# Substitutions in a minibinder for a plant cupin domain

The target was an (S)-ureidoglycine aminohydrolase cupin domain-containing protein from Mesangiospermae.

Target sequence: MAADSNSNLRITIERNPSQSRLAELNIKCWPKWGCSPGKYQLKFDAEETCYLVKGKVKAYPKGSSEFVEFGAGDLVTIPKGLSCTWDVSVAVDKYYKFESNSSSSTTSSSSC

Starting minibinder, 74 residues: EAEAMRNMMEFLRLFERLSPKDKKAVRAKMAYQLERDGLSDSPADVRKLLMKHPQQFKQMAKALLEAAEDAANQ

Predicted starting complex, target first:
Amino acid sequence: MAADSNSNLRITIERNPSQSRLAELNIKCWPKWGCSPGKYQLKFDAEETCYLVKGKVKAYPKGSSEFVEFGAGDLVTIPKGLSCTWDVSVAVDKYYKFESNSSSSTTSSSSC
Amino acid sequence: EAEAMRNMMEFLRLFERLSPKDKKAVRAKMAYQLERDGLSDSPADVRKLLMKHPQQFKQMAKALLEAAEDAANQ
């Protein structure tokens, strides 16, 4: 199936990834984003991967009373197309990156 | 660069459609992020902020407009 119109949109959480994992992702080169405690309405037009240095968040997908909780030390991926509310209880400080696809997974040795 | 500019322009268009309350919330977020980025509140630095985080601000504006539309349907 090439179309994702019927897929479950899920927030993926990798808890406390290793420093080598973070270095492989090159997170230190990602833009930094922060927000104070509060509720934030978000619409993800592109997949976001972020690593939280500080924070505590309950993310409630639109139309759901369920939430996913994440915080400091978590590597979080939010799928393209998700609308959600982030209920921030501890101020967030994160590195983030928007992807149109998994750009770091492509290897090409023929383009030289 | 062209995509960042496009996203910033879309954010500005969406921002103009926000209610006064939601505009205030977005401006508060911009002020918070300017401080985090080590930027002033000058027009030049606000432009740098929007060009650095165009998708983040666009997402916020879209979500606020969507939430306002949902509330109006109550």

All structures and effects on binding described here were predicted by a structural model, and none was verified by measurement.

## Helices 2 and 4 around the target's Trp33

The first variant changed binder Tyr32 to Asn and Gln56 to Ile, and its predicted affinity was far lower than that of its parent, the starting design. In the parent, Tyr32 on helix 2 rested against target Gly34, while Gln56 on helix 4 lay among the target's aromatic Trp33, Tyr96 and Phe98. The variant could not be placed reliably on the target, so its new contacts were unknown, and this result could not single out either substitution.

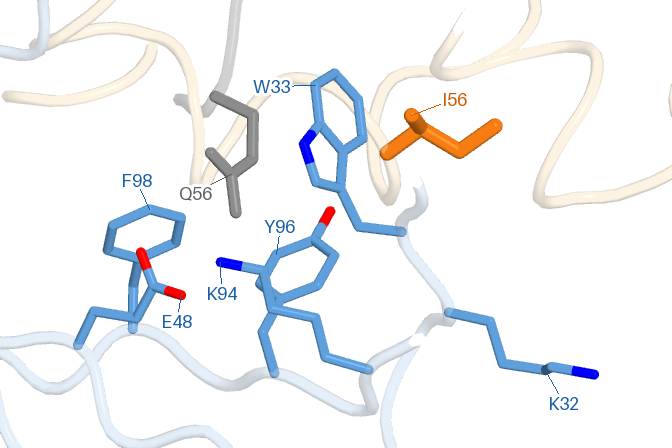
Gln56 to Ile laid onto the parent's pose, with the old side chain gray, the new one orange and target residues, including Trp33, Tyr96 and Phe98, blue. Throughout, dashed lines are the polar contacts of just the one model drawn; the text goes by what most predictions agree on, which may be fewer bonds.

Changing Lys29 to Tyr on helix 2 was predicted to impair binding. The lysine had lain along target Trp33 and hydrogen bonded to the backbone of target Gly34. No dependable pose emerged for the tyrosine, but a rigid ring may have been unable to make both contacts as a slender, flexible chain could.

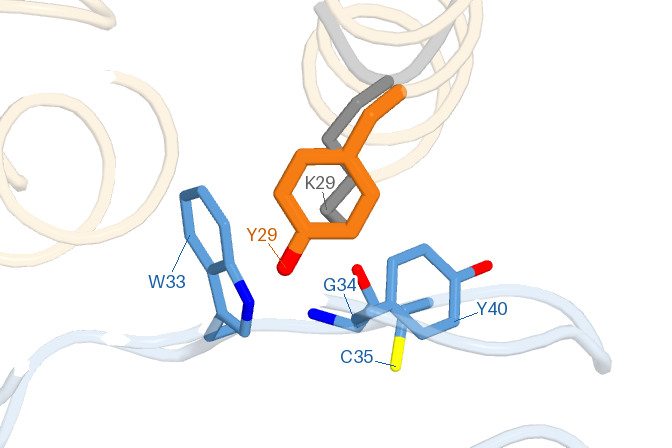
Lys29 to Tyr laid onto the parent's pose, beside target Trp33, Gly34, Cys35 and Tyr40.

With Phe57 to Asp on helix 4, predicted affinity was much lower. The phenylalanine had leaned against target Trp33, and the variant had no well-defined position on the target. A short, charged side chain that prefers water was probably a poor partner for the tryptophan's nonpolar surface.

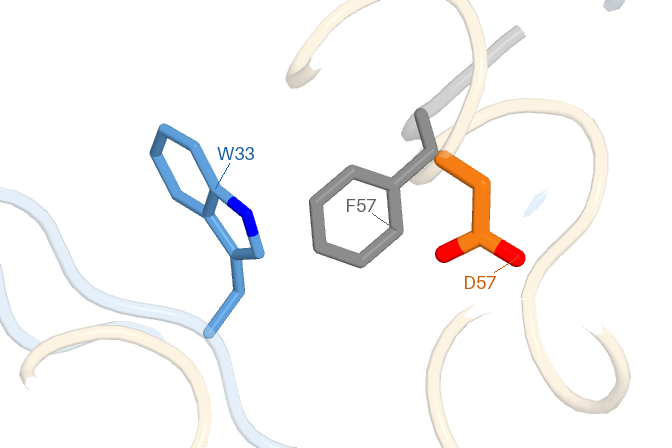
Phe57 to Asp beside target Trp33.

Gln56 to Ile on its own was predicted to diminish binding. The pose was again uncertain, but the result suggested that hydrophobicity alone did not suit the site among target Trp33, Tyr96 and Phe98: isoleucine branches close to the backbone and lacks glutamine's polar tip. The loss was smaller than in the first variant, implying that Asn32 had added to the damage there.

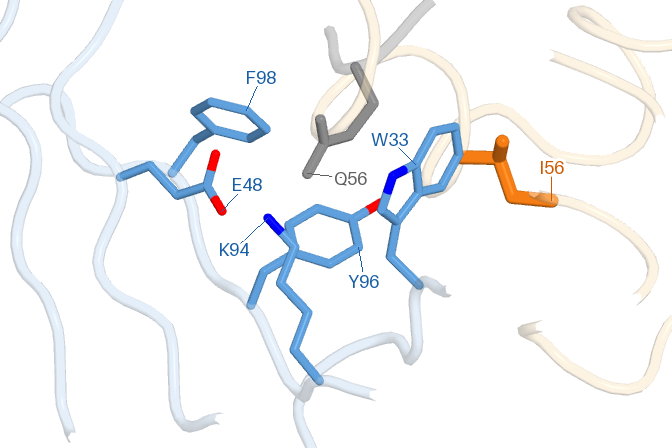
Gln56 to Ile laid onto the parent's pose, among target Trp33, Glu48, Lys94, Tyr96 and Phe98.

## Along helix 4 and across to helix 2

Pairing Ala63 to His with Ala67 to His lowered predicted affinity. Binder Ala63 had sat against Gln41 and Leu42 on a target strand, whereas Ala67 had no lasting contact. The larger rings may have crowded the interface, though without a trustworthy pose their effects could not be separated.

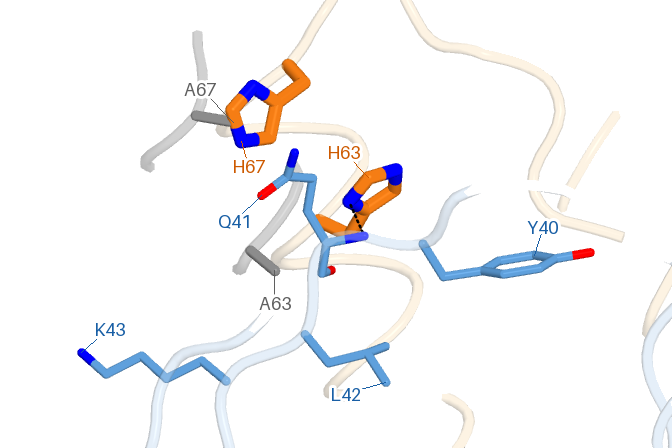
Ala63 to His and Ala67 to His near target Tyr40, Gln41, Leu42 and Lys43.

Near the start of helix 4, Gln55 to Ser was predicted to impair binding. The glutamine had rested on target Phe98. Serine may have been too short to cover that ring, although the model offered no reliable arrangement to confirm this.

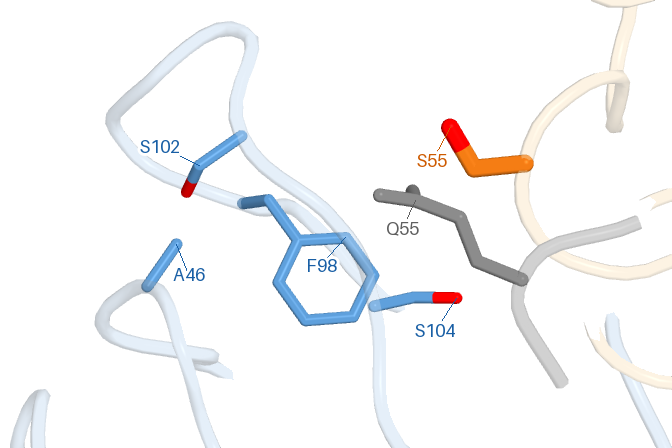
Gln55 to Ser with target Ala46, Phe98, Ser102 and Ser104.

A variant combining Lys29 to Tyr with Gln56 to Leu had far lower predicted affinity. Both original residues had touched target Trp33, and their replacements left the pose unresolved. The drop exceeded that for Tyr29 alone, suggesting that leucine, like isoleucine, was a poor stand-in for Gln56.

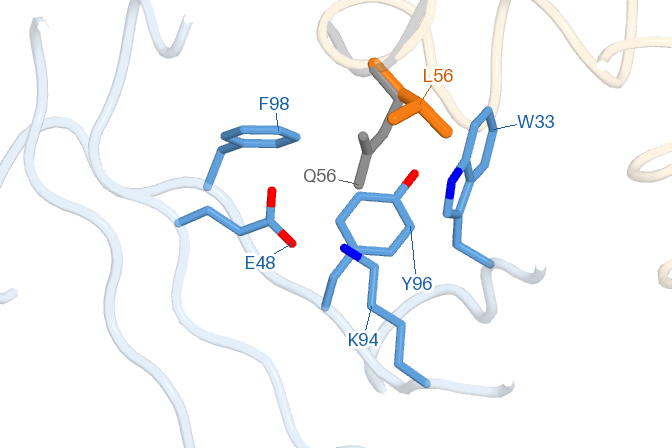
Gln56 to Leu laid onto the parent's pose, among target Trp33, Glu48, Lys94, Tyr96 and Phe98.

Tyr32 to Lys left predicted binding about the same. The tyrosine's contact with target Gly34 disappeared, and the lysine found no regular partner. Elsewhere, binder Gln59 left target Phe98, met target Leu42 and hydrogen bonded to the backbone of target Lys43. The ring at position 32 thus seemed dispensable in this setting, and the starting design remained the parent.

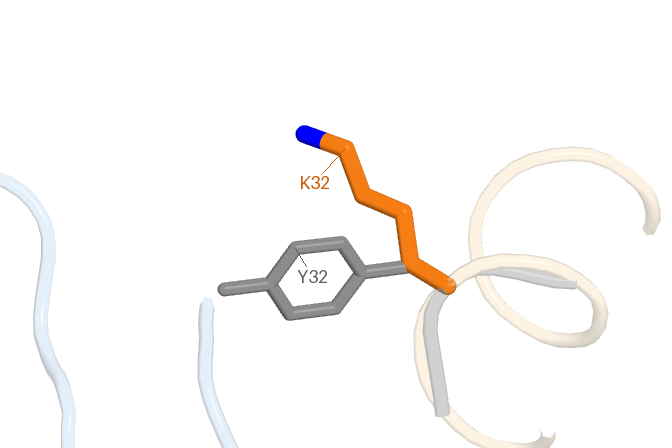
Tyr32 to Lys, with the parent laid onto the new pose and no target residue close enough to be drawn.

## Helix 4 and the target's Gln41 to Asp45

Gln55 to Arg together with Lys62 to Leu was predicted to boost binding greatly. Arg55 kept the contact with target Phe98, and arginine's long chain and flat, charged end generally suit aromatic rings. Binder Lys62 had formed a salt bridge with target Asp45, whereas the leucine nestled against both Asp45 and neighboring Lys43.

Between these positions, binder Gln56 gained hydrogen bonds to target Trp33 and Glu48, and binder Gln59 also bonded to Glu48. The helix may have seated itself better, though neither substitution could be credited alone. This variant became the parent.

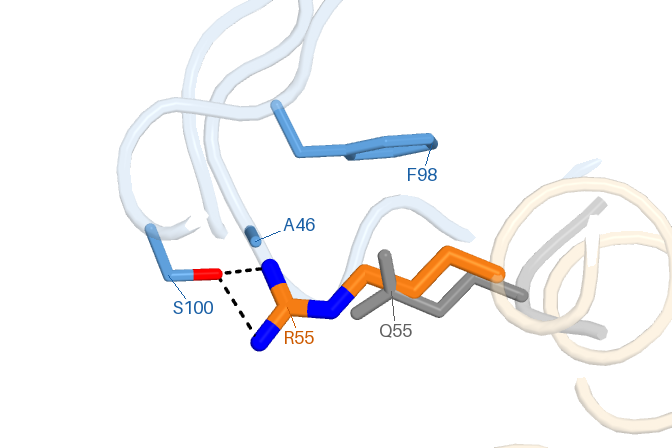
Gln55 to Arg beside target Ala46, Phe98 and Ser100.

In the new parent, Ala67 to His was predicted to diminish binding sharply. The alanine had only grazed target Gln41, and the histidine made no consistent contact, so local interactions did not explain the result. Farther away, binder Gln56 lost its hydrogen bonds to target Trp33 and Glu48, and binder Gln59 lost a backbone-to-backbone bond with target Lys43. Together with a new salt bridge from binder Arg55 to target Asp45, this hinted at a shifted helix.

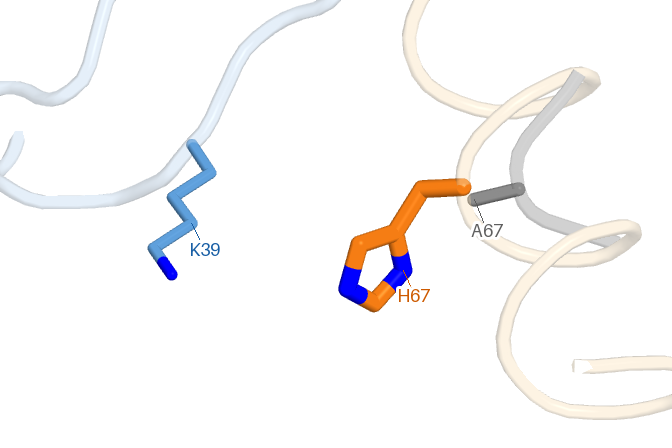
Ala67 to His near target Lys39, with the parent laid onto the new pose.

Predicted affinity was far lower with Met60 to Glu and Glu66 to Thr. Binder Glu66 had formed salt bridges with the target's Lys43 and Lys62 and a hydrogen bond to its Ser83, while threonine merely brushed target Gln41. Position 60 exchanged faint contacts with target Gln41 and Leu42 for equally faint ones with Trp33 and Tyr40. Binder Asp70 also lost its salt bridge to target Lys62. Losing these charge pairs was a plausible cause, but the added charge at position 60 could have contributed.

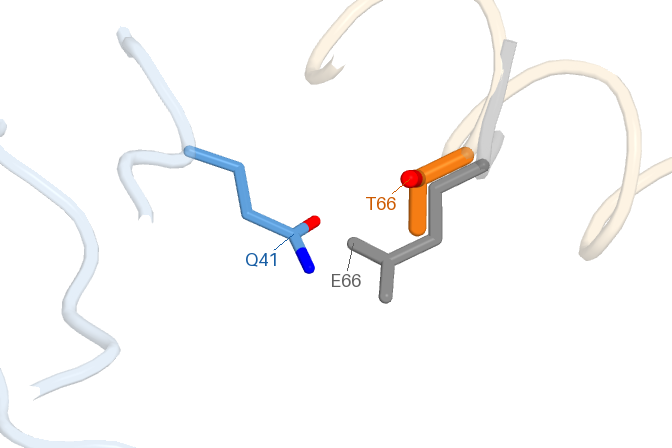
Glu66 to Thr near target Gln41, with the parent laid onto the new pose.

Ala63 to Asn was predicted to impair binding severely. The alanine had fitted against target Gln41, Leu42 and Lys43, while asparagine only skimmed Tyr40, Gln41 and Leu42. On helix 2, Tyr32 lost contact with target Gly34 and Cys35, and Gln33 lost its hydrogen bond to the Gly34 backbone. The larger side chain probably did not fit against the strand and displaced the binder.

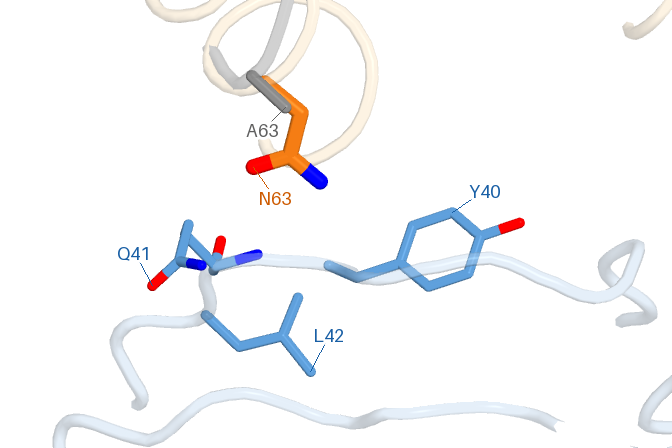
Ala63 to Asn beside target Tyr40, Gln41 and Leu42, with the parent laid onto the new pose.

Changing Glu66 to Tyr gave much lower predicted affinity. The tyrosine lay against target Lys43 but replaced neither the salt bridges nor the bond to target Ser83, and binder Gln56 lost its hydrogen bonds to target Trp33 and Glu48. This single substitution suggested that the target's lysines favored a negative charge here. As in the preceding three variants, binder Arg55 gained a salt bridge to target Asp45 that did not offset the losses.

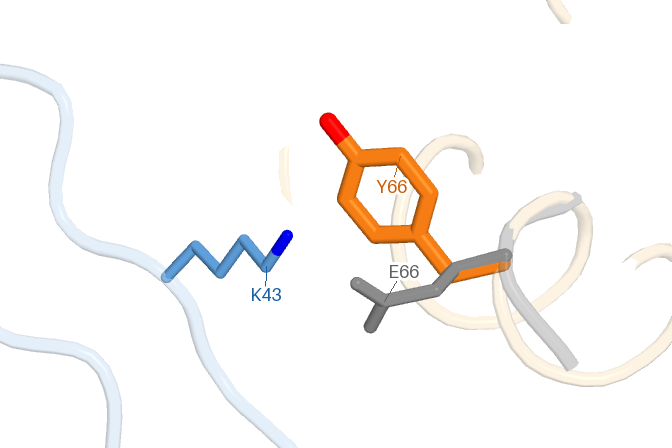
Glu66 to Tyr beside target Lys43, with the parent laid onto the new pose.

## The target strands at Gly34 and Gln41

Back on helix 2, Lys29 to Gln was predicted to improve binding. Glutamine kept both the contact with target Trp33 and the hydrogen bond to the backbone of target Gly34, so the contacts did not account for the gain. One possibility was that a neutral amide cost less to withdraw from water than a charged amine. Gln29 was carried forward.

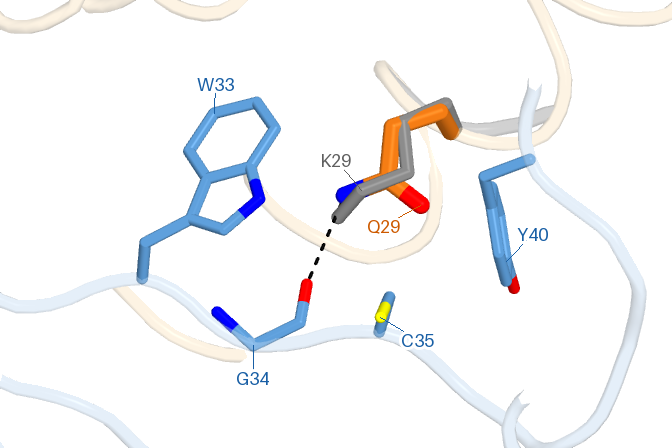
Lys29 to Gln beside target Trp33, Gly34, Cys35 and Tyr40.

Predicted affinity was higher with Ala63 to Gly. Glycine touched target Gln41, Leu42 and Lys43 more lightly than alanine had, but neighboring binder Leu64 now settled against Gln41. Binder Gln56 lost its hydrogen bond to target Trp33. Although glycine usually destabilizes helices, removing the methyl group may have let this one approach the strand, consistent with the losses in the asparagine and histidine variants. This design became the parent.

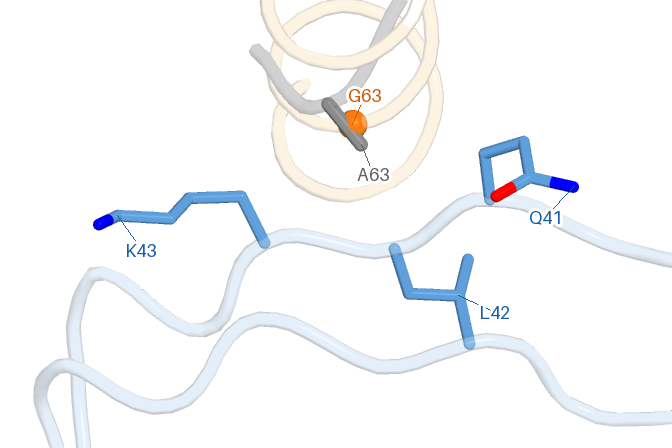
Ala63 to Gly beside target Gln41, Leu42 and Lys43.

## Beside the target's Trp33, Asp93 and Tyr96

Phe57 to Leu made little difference to predicted affinity. Leucine preserved the contact with target Trp33, and binder Gln56 regained its hydrogen bond to that residue. Set beside the aspartate result, this suggested that position 57 needed a hydrophobic side chain, though not necessarily a ring. The parent kept Phe57.

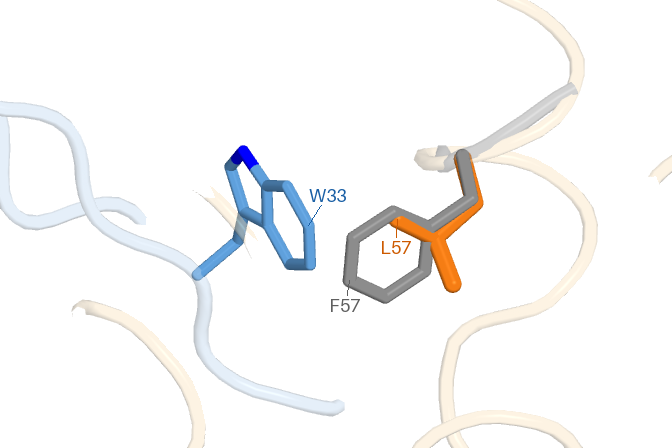
Phe57 to Leu beside target Trp33.

With Arg36 to Met on helix 2, predicted binding was essentially unchanged. Both side chains rested on target Gly34, but only arginine formed a salt bridge with target Asp93. That bridge apparently added little, as often happens when water competes for charged groups. The substitution was not kept.

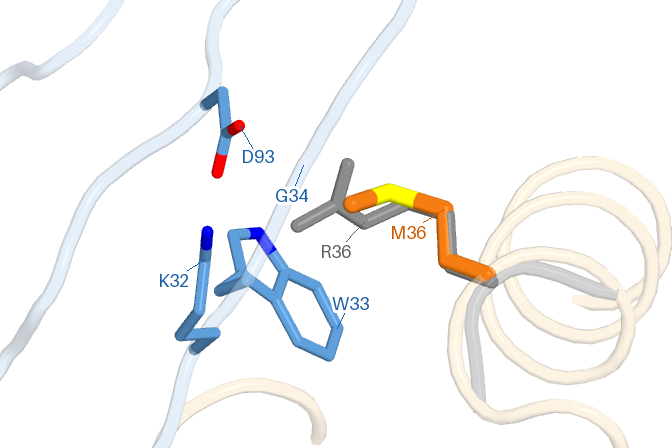
Arg36 to Met near target Lys32, Trp33, Gly34 and Asp93.

His53 to Leu, in the loop before helix 4, was predicted to diminish binding greatly. Leucine still touched target Trp33 and Tyr96 but could not make the histidine's hydrogen bond to Tyr96. Binder Gln33 and Arg55 also lost hydrogen bonds to the target backbone, at Lys32 and Glu99 respectively, while binder Gln29 gained a contact with target Cys35. The histidine's polar ring probably helped align the surrounding interface, and the parent retained it.

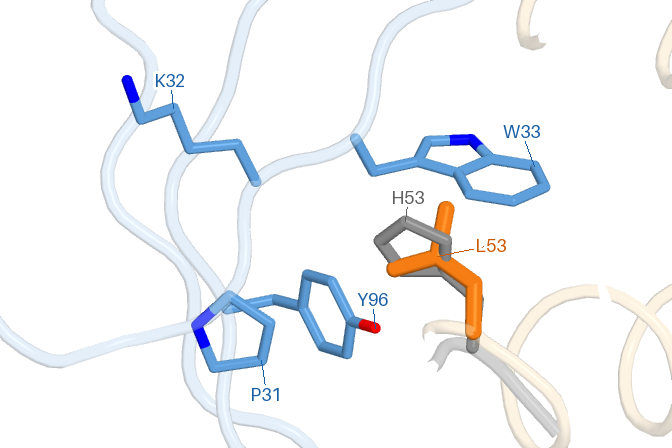
His53 to Leu among target Pro31, Lys32, Trp33 and Tyr96.

## The interface as a whole

The best design carried Lys29 to Gln, Gln55 to Arg, Lys62 to Leu and Ala63 to Gly, and its predicted affinity was far higher than that of the starting design.

Final sequence: EAEAMRNMMEFLRLFERLSPKDKKAVRAQMAYQLERDGLSDSPADVRKLLMKHPRQFKQMALGLLEAAEDAANQ

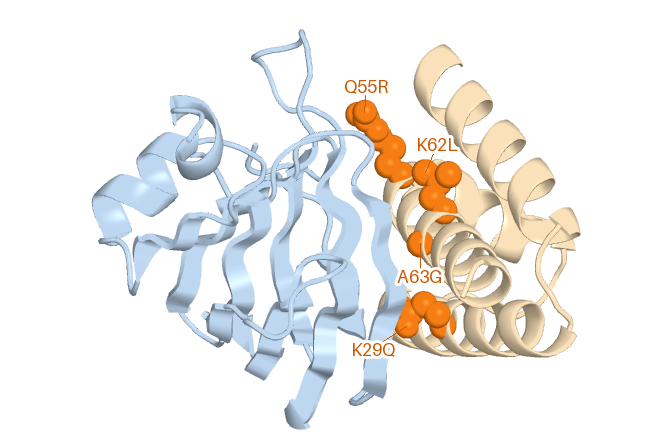
The whole final complex, with the target pale blue, the binder pale orange and the side chains that differ from the start as orange spheres.

Around the target's Trp33, Tyr96 and Phe98, the predictions favored side chains that could both lie against rings and form hydrogen bonds. These were glutamine at binder position 29, bonding to the target's Gly34 backbone, histidine at 53, bonding to its Tyr96, and glutamine at 56, bonding to its Glu48. Position 57 called for a hydrophobic residue, with phenylalanine and leucine serving about equally.

Along helix 4, the predictions favored arginine at 55 and leucine at 62, tested only as a pair. They also favored very small residues near target Gln41, with glycine at 63 and alanine at 67, and glutamate at 66 facing the target's Lys43 and Lys62. On helix 2, position 32 tolerated lysine and position 36 tolerated methionine.

The changes to avoid, by these predictions, were purely hydrophobic replacements at 53 or 56, tyrosine at 29, a short serine at 55, an acid at 57, added bulk at 63 or 67, and loss of the negative charge at 66.